# Substitutions in a nanobody directed at a PqqD family protein

The surface this nanobody covers on its target, a PqqD family protein from Oscillospiraceae, comprises two helices and a strand with their adjoining loops. The helices display aromatic and aliphatic side chains bordered by arginines, while the strand offers backbone groups for hydrogen bonding.

Target sequence: MTRRERRSRNYLEFIPLRDPGLPWREREPGLVTLTAAHRGFFNRVAQRCFGRPAASRIDLDRQGSFVWLQIDGARPVGEIGALLEARFGEEAAPLYPRLVRFIELLREYRFIRWNTE

Starting nanobody: QVQLVESGGGMVQPGGSLRLSCAASGFTDNDGNMSWVRRAPGKGPEWVSVILPDDGMKSYADSVEGRFTISRDNAKNTLYLQMNSLKPEDTALYYCARMPPGGDDGGRDYWGQGTQVTVSS

Backbone model:
């Protein structure tokens, strides 16, 4: 087990919580679109470009949408992974490396935070 | 050194298609956001599309939604923009850009030199 894999195992115990101030919707059943305003990357775009929208729409693919829908502030990342695998099977492989990377990205853009009860 | 090189531009008739490529080199990881930005004659830069480090997270400007598809091949360190149903208003110099991951990080932006797309009868 590599150091990277050991760090990933610890990550699976964290419980993600959606940012309640982040608008989102299902654009189609099972497909989620987030509305991100003025945060991180999109703020840099607004600084460099004209014609920017007031908010930016980020389309999640089907697996990313499923993960988003399972984030309820109570499920640890590992449990979300088990649900993802049950729904998508081998299409989700490699399961935990991809899931952890996706969750890290969501947190980096402040779309989620950790529930630190 | 860090370098972004665009290619695949050219002249095409309205309704046609082109695929732009952006070869990235000198980066030590794939954690950056990759974007396409275009500059039409006499106008400022307009954001076109972004793909986040996760290929399943993408965003498009309203003007290109449904017609353009951004993708990347991490094995080749190459970003793509598939442009379908091209219109004269898509005529622009198209730049590839790499921006730091999210948050308020003061990391550096990198830009290519652009590839020209001309849509005309």
């Amino acid at each position: 087990m590599t150091r990277r894999e050991r760090r990933s195992r610890n990550y699976l115990e964290f419980i993600p919580l959606r940012d309640p101030g982040l608008p989102w919707r299902e654009r189609e059943p099972g497909l989620v679109t987030l509305t991100a305003a003025h945060r991180g990357f999109f703020n840099r775009v607004a600084q460099r470009c004209f014609g920017r929208p007031a908010a930016s729409r980020i389309d999640l693919d089907r697996q990313g949408s499923f993960v988003w829908l399972q984030i309820d502030g109570a499920r640890p990342v590992g449990e979300i992974g088990a649900l993802l695998e049950a729904r998508f099977g081998e299409e989700a492989a490699p399961l935990y490396p991809r899931l952890v990377r996706f969750i890290e990205l969501l947190r980096e853009y402040r779309f989620i935070r950790w529930n630190t009860e | 050194q860090v370098q972004l090189v665009e290619s695949g531009g050219g002249m095409v008739q309205p309704g046609g298609s082109l695929r732009l490529s952006c070869a990235a080199s000198g980066f030590t990881d794939n954690d950056g956001n990759m974007s396409w930005v275009r500059r039409a004659p006499g106008k400022g830069p307009e954001w076109v599309s972004v793909i986040l480090p996760d290929d399943g997270m993408k965003s498009y400007a309203d003007s290109v939604e449904g017609r353009f598809t951004i993708s990347r091949d991490n094995a080749k360190n190459t970003l793509y923009l598939q442009m379908n149903s091209l219109k004269p208003e898509d005529t622009a110099l198209y730049y590839c850009a790499r921006m730091p991951p999210g948050g308020d990080d003061g990391g550096r932006d990198y830009w290519g030199q652009g590839t020209q797309v001309t849509v005309s009868s």

Numbering is sequential along each chain rather than by an antibody scheme. All structures and effects on binding are computed, not measured, with each outcome reflecting a model's assessment of the predicted interface. Each mutant is made from, and compared with, the best design so far, called the reference.

## G107E

Computed binding goes down with G107E in CDR3. The original glycine only grazes target R44, and the glutamate mutant has no reliable pose. An acid near an arginine might seem attractive, and the contacts do not explain the loss.

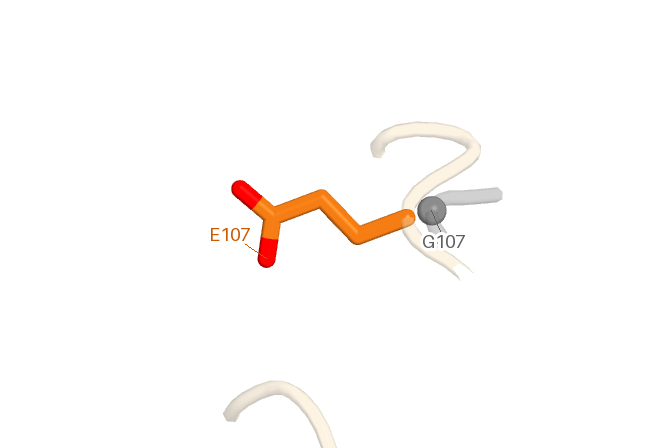
G107E, with no target residue near enough to draw; close-ups show the old side chain in gray, the new in orange and target residues in blue. Only one of the repeated predictions is pictured each time, with dashes for its possible hydrogen bonds; the text counts only contacts that most of the models share.

## P101L

P101L, also in CDR3, is predicted to be beneficial. Proline scarcely reaches target E108 and Y109, whereas leucine rests against both. Its longer nonpolar side chain probably covers more of this helix, including the tyrosine ring. The mutant becomes the reference.

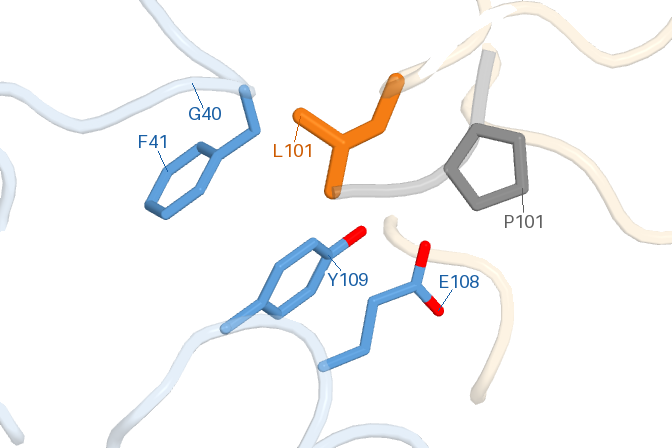
P101L beside target G40, F41, E108 and Y109.

## S59R

The calculation strongly disfavors S59R. In the reference, this CDR2 serine hydrogen-bonds to the backbone of target R57; the mutant cannot be placed with confidence. Arginine probably lacks room so near the strand and cannot reproduce the short hydroxyl's bond.

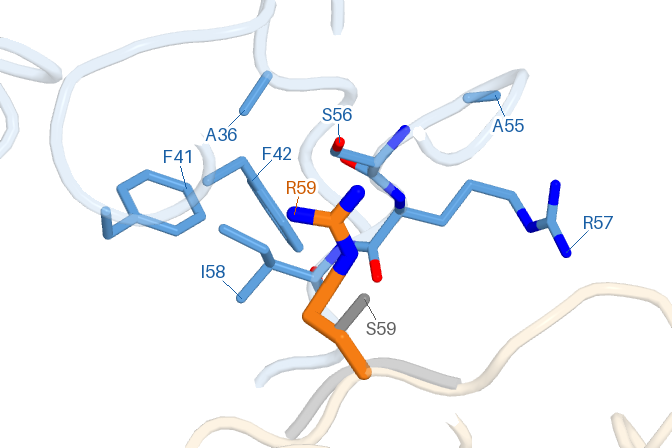
S59R laid onto the earlier design's pose, near target F41, F42, R57 and I58.

## K58G

Predicted binding is much weaker with K58G in CDR2. The lysine pairs backbone to backbone with target D59, and no dependable pose emerges for the mutant. Glycine has the same backbone groups, but its flexibility may destabilize the extended conformation that aligns them.

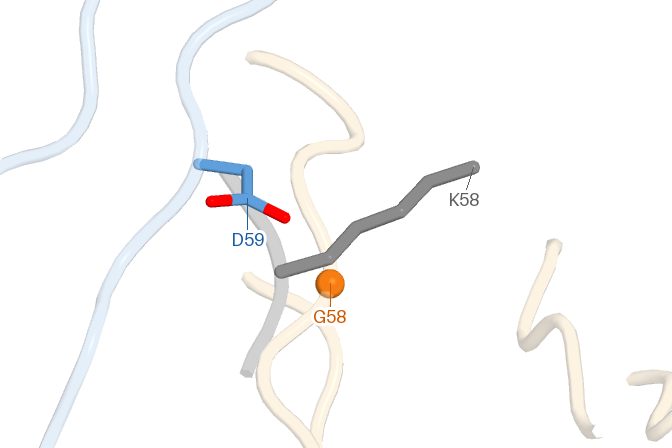
K58G laid onto the earlier design's pose, beside target D59.

## L52S

With L52S in CDR2, predicted affinity is higher. Leucine contacts target I58 and Y109, while serine keeps only Y109. The gains appear in CDR1: binder N30 forms a backbone hydrogen bond to target R101, and binder N33 bonds to the backbone of target F41 and lies against Y109. The smaller residue may let that loop settle closer. L52S joins P101L in the reference.

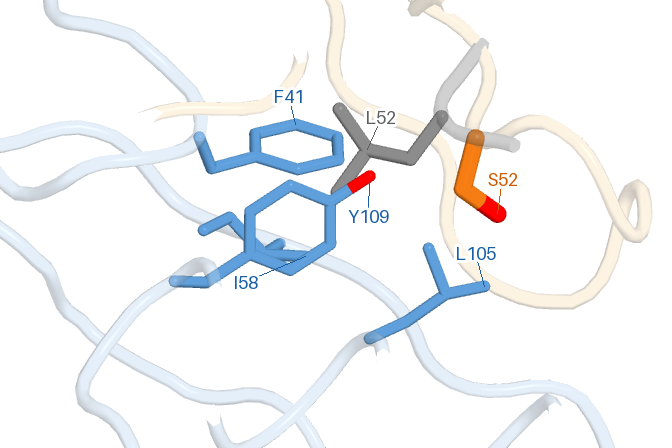
L52S among target F41, I58, L105 and Y109.

## S52R

S52R is predicted to be strongly deleterious. Serine sits against target Y109, but the arginine mutant has no trustworthy placement. Serine outranks both leucine and arginine here, which suggests that space is limited, with arginine adding the cost of burying a charge.

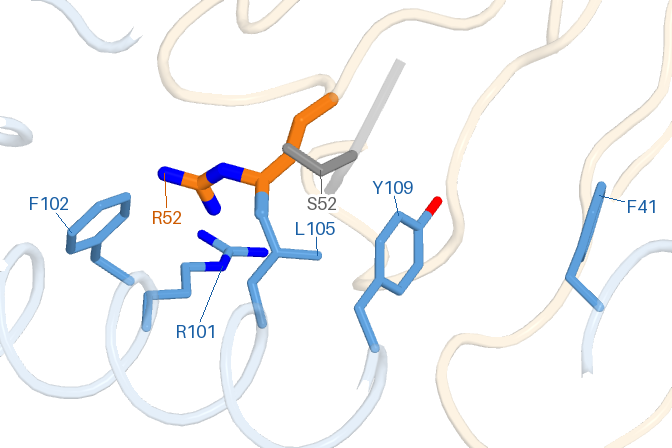
S52R with target F41, R101, F102, L105 and Y109.

## G106W

G106W in CDR3 sends computed binding sharply down. Glycine makes only glancing contact with target R44, and the mutant's pose is uncertain. Although tryptophan can stack against arginine, this loop may need the small size or backbone freedom of glycine.

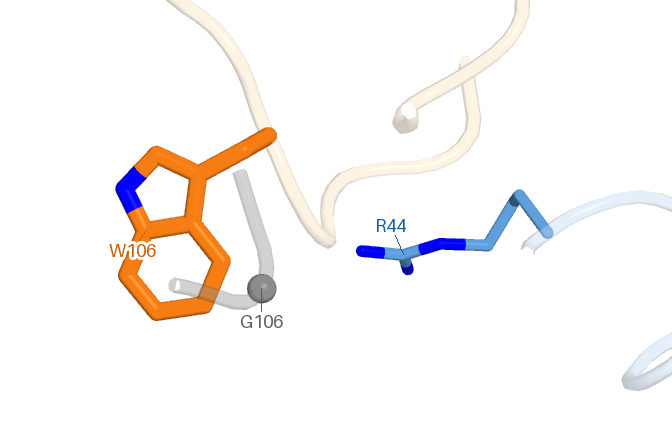
G106W laid onto the earlier design's pose, near target R44.

## M57L

Predicted affinity is far lower for M57L. This CDR2 methionine nestles among target F41, I58, L60, F102, L105, L106, Y109 and F111; leucine retains only I58, L60 and Y109. Binder N33 also loses its bond to the target F41 backbone, although binder E46 gains contact with target F50. Hydrophobicity alone seems insufficient: the pocket probably requires the reach of a flexible, unbranched chain.

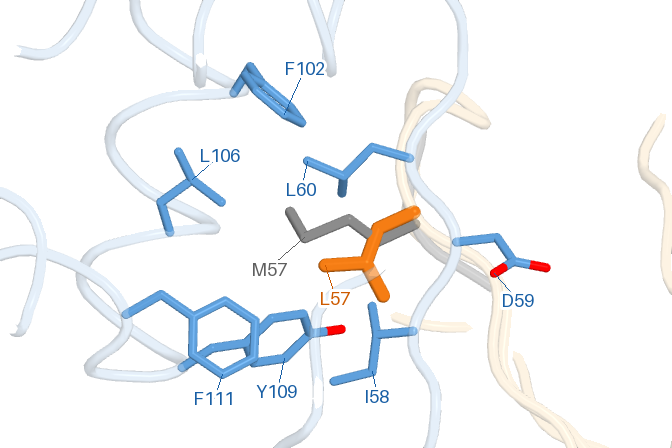
M57L amid target I58, L60, F102, L106, Y109 and F111.

## G56S

The calculation strongly favors G56S. Like glycine, serine at this CDR2 position forms a backbone hydrogen bond with the backbone of target D61, and it also touches target F102. A side chain may both fill space beside the helix and steady the strand pairing. The reference now carries P101L+L52S+G56S.

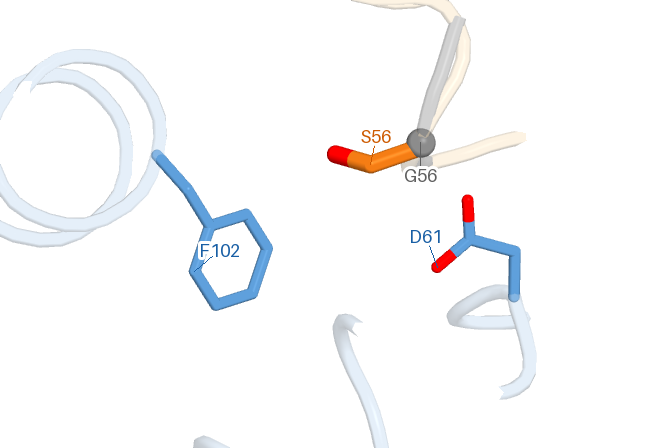
G56S beside target D61 and F102.

## S56R

S56R is predicted to be roughly neutral. Arginine preserves the backbone bond to target D61 and the contact with F102, and adds a salt bridge to D61 and a hydrogen bond to Q63. It also approaches target R98, whose like charge may offset these gains. The reference keeps serine.

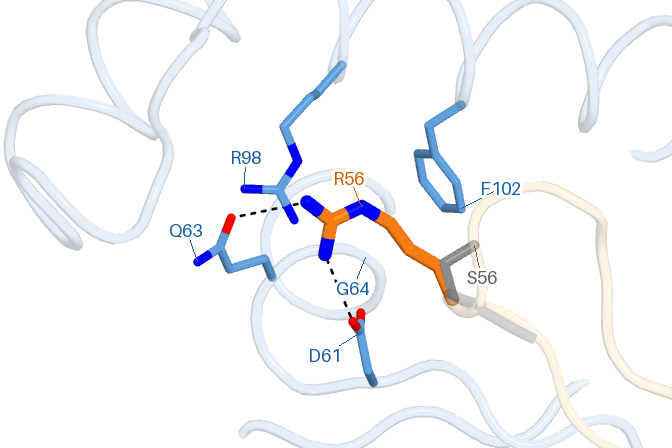
S56R with target D61, Q63, G64, R98 and F102.

## D31W

Computed binding falls steeply with D31W in CDR1. Aspartate forms a salt bridge with target R101, whereas tryptophan finds no lasting partner. The pose shifts, breaking the contacts of binder N30 with target R101 and binder V37 with target C49, and the packing of binder N33 against target Y109. New contacts from binder V50, M57 and E65 do not compensate, suggesting that the charge pair helps anchor CDR1.

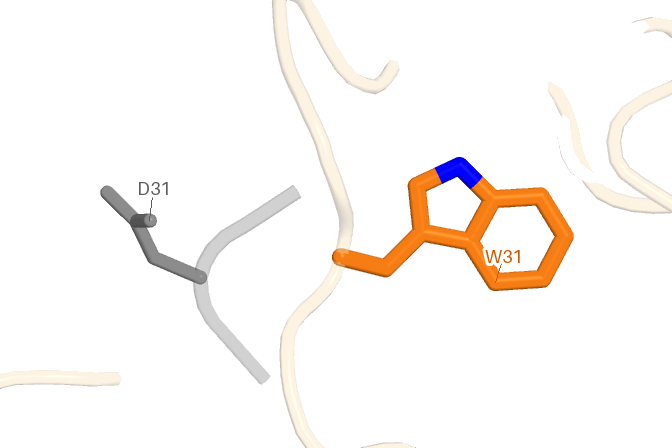
D31W with the old binder laid onto the new pose and no target residue near enough to draw.

## N33I

N33I, also in CDR1, gives weaker predicted binding. Asparagine lies against target F41 and Y109, hydrogen-bonding to Y109 and to the F41 backbone. Isoleucine keeps only the packing with Y109, while binder M57 gains contact with target L105. Even between aromatic residues, the polar amide appears more useful than added hydrocarbon.

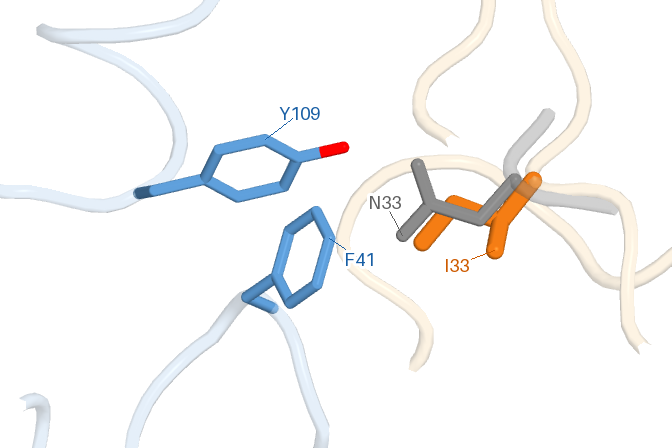
N33I beside target F41 and Y109.

## G103S

Computed binding is about unchanged by G103S in CDR3. Glycine's backbone hydrogen bond to target N43 gives way to a faint contact between serine and target E108. That bond may contribute little, or the loop may adjust to its loss. The substitution is not carried forward.

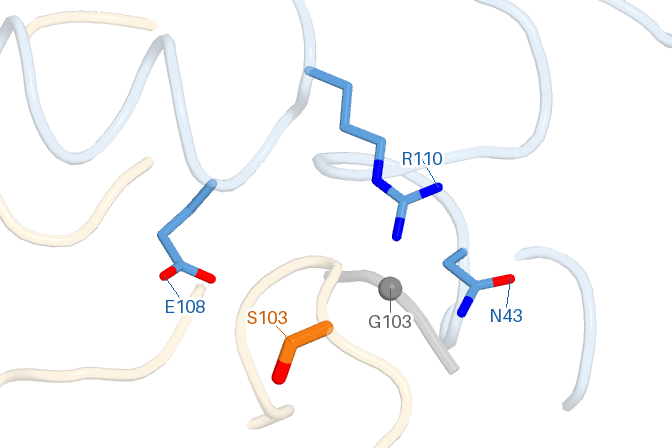
G103S near target N43, E108 and R110.

## K58M

For K58M, predicted affinity stays about the same. Methionine maintains the backbone pairing with target D59, and binder S52 regains contact with target Y109. Read alongside K58G, this suggests that the position needs a side chain that supports a strand, while the positive charge is dispensable. Lysine remains in the reference.

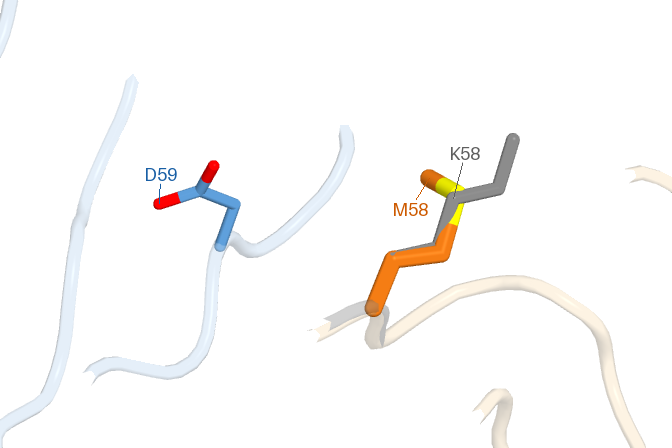
K58M beside target D59.

## S59L

S59L is heavily disfavored by the calculation. In the current reference, serine fits against target F42 and I58 while bonding to the R57 backbone; the mutant yields no convincing pose. Leucine and arginine differ in charge but are both larger and lack the hydroxyl, pointing to a tight site that needs a small hydrogen-bonding group.

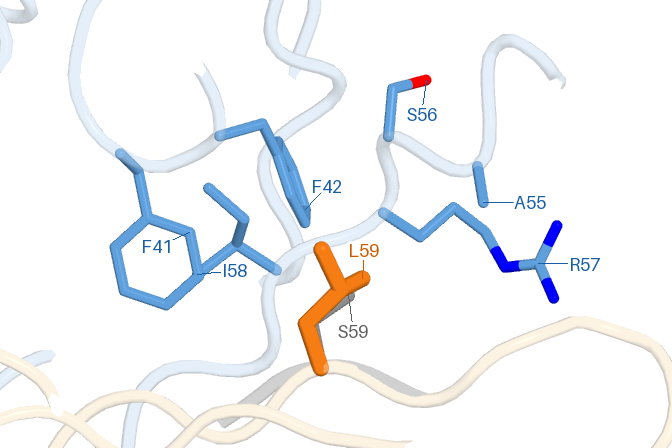
S59L laid onto the earlier design's pose, near target F41, F42, R57 and I58.

## D54M

Predicted binding is weaker with D54M in CDR2. Aspartate touches target L105, whereas methionine lies against target R98, R101 and F102, and binder D109 loses its packing with target R44. The new contacts do not explain the decline, though removing an acid near arginines may forfeit a longer-range attraction.

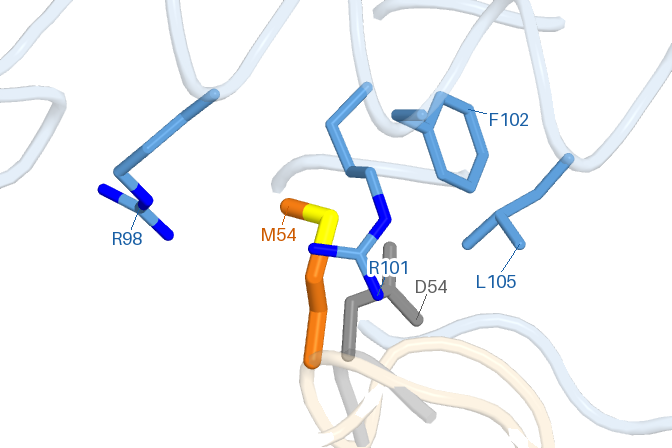
D54M among target R98, R101, F102 and L105.

## The resulting design and the target's preferences

The best design overall is P101L+L52S+G56S, with a confidently modelled interface and much stronger predicted binding than the start.

Final nanobody: QVQLVESGGGMVQPGGSLRLSCAASGFTDNDGNMSWVRRAPGKGPEWVSVISPDDSMKSYADSVEGRFTISRDNAKNTLYLQMNSLKPEDTALYYCARMPLGGDDGGRDYWGQGTQVTVSS

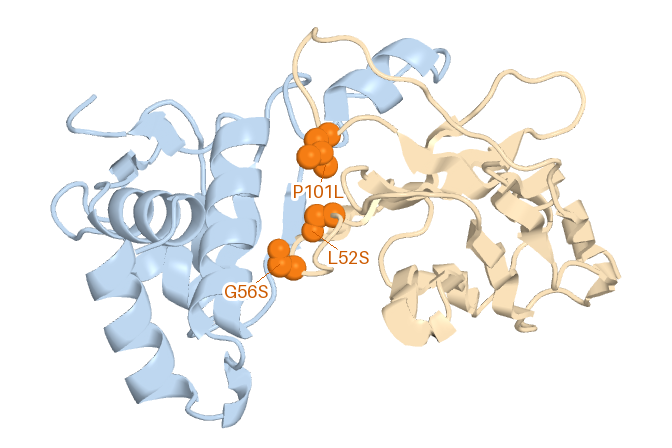
The whole final complex, with the target pale blue, the binder pale orange and side chains that differ from the start as orange spheres.

The predictions favor a binder whose CDR2 runs along target R57 to D61, pairing through the backbones of binder positions 56 and 58 while methionine 57 reaches into the hydrophobic pocket between strand and helices. Both flanking positions do better with a side chain than with glycine: serine or arginine at 56, lysine or methionine at 58. Small serines are preferred at 52 and 59.

Around this core, the calculation favors an acid at binder position 31 facing target R101, an amide at 33 between target F41 and Y109, and leucine at 101 against target L105, E108 and Y109. In the model, binder D109 pairs with target R44 and R48, and framework residues V37, P45, W47 and W111 cover the target stretch from F42 to F50, although no mutant tests these positions.

The changes to avoid, according to the predictions, are bulky residues at binder positions 52 and 59, leucine at 57, hydrophobic replacements at 31, 33 and 54, and large side chains in place of glycines 106 and 107.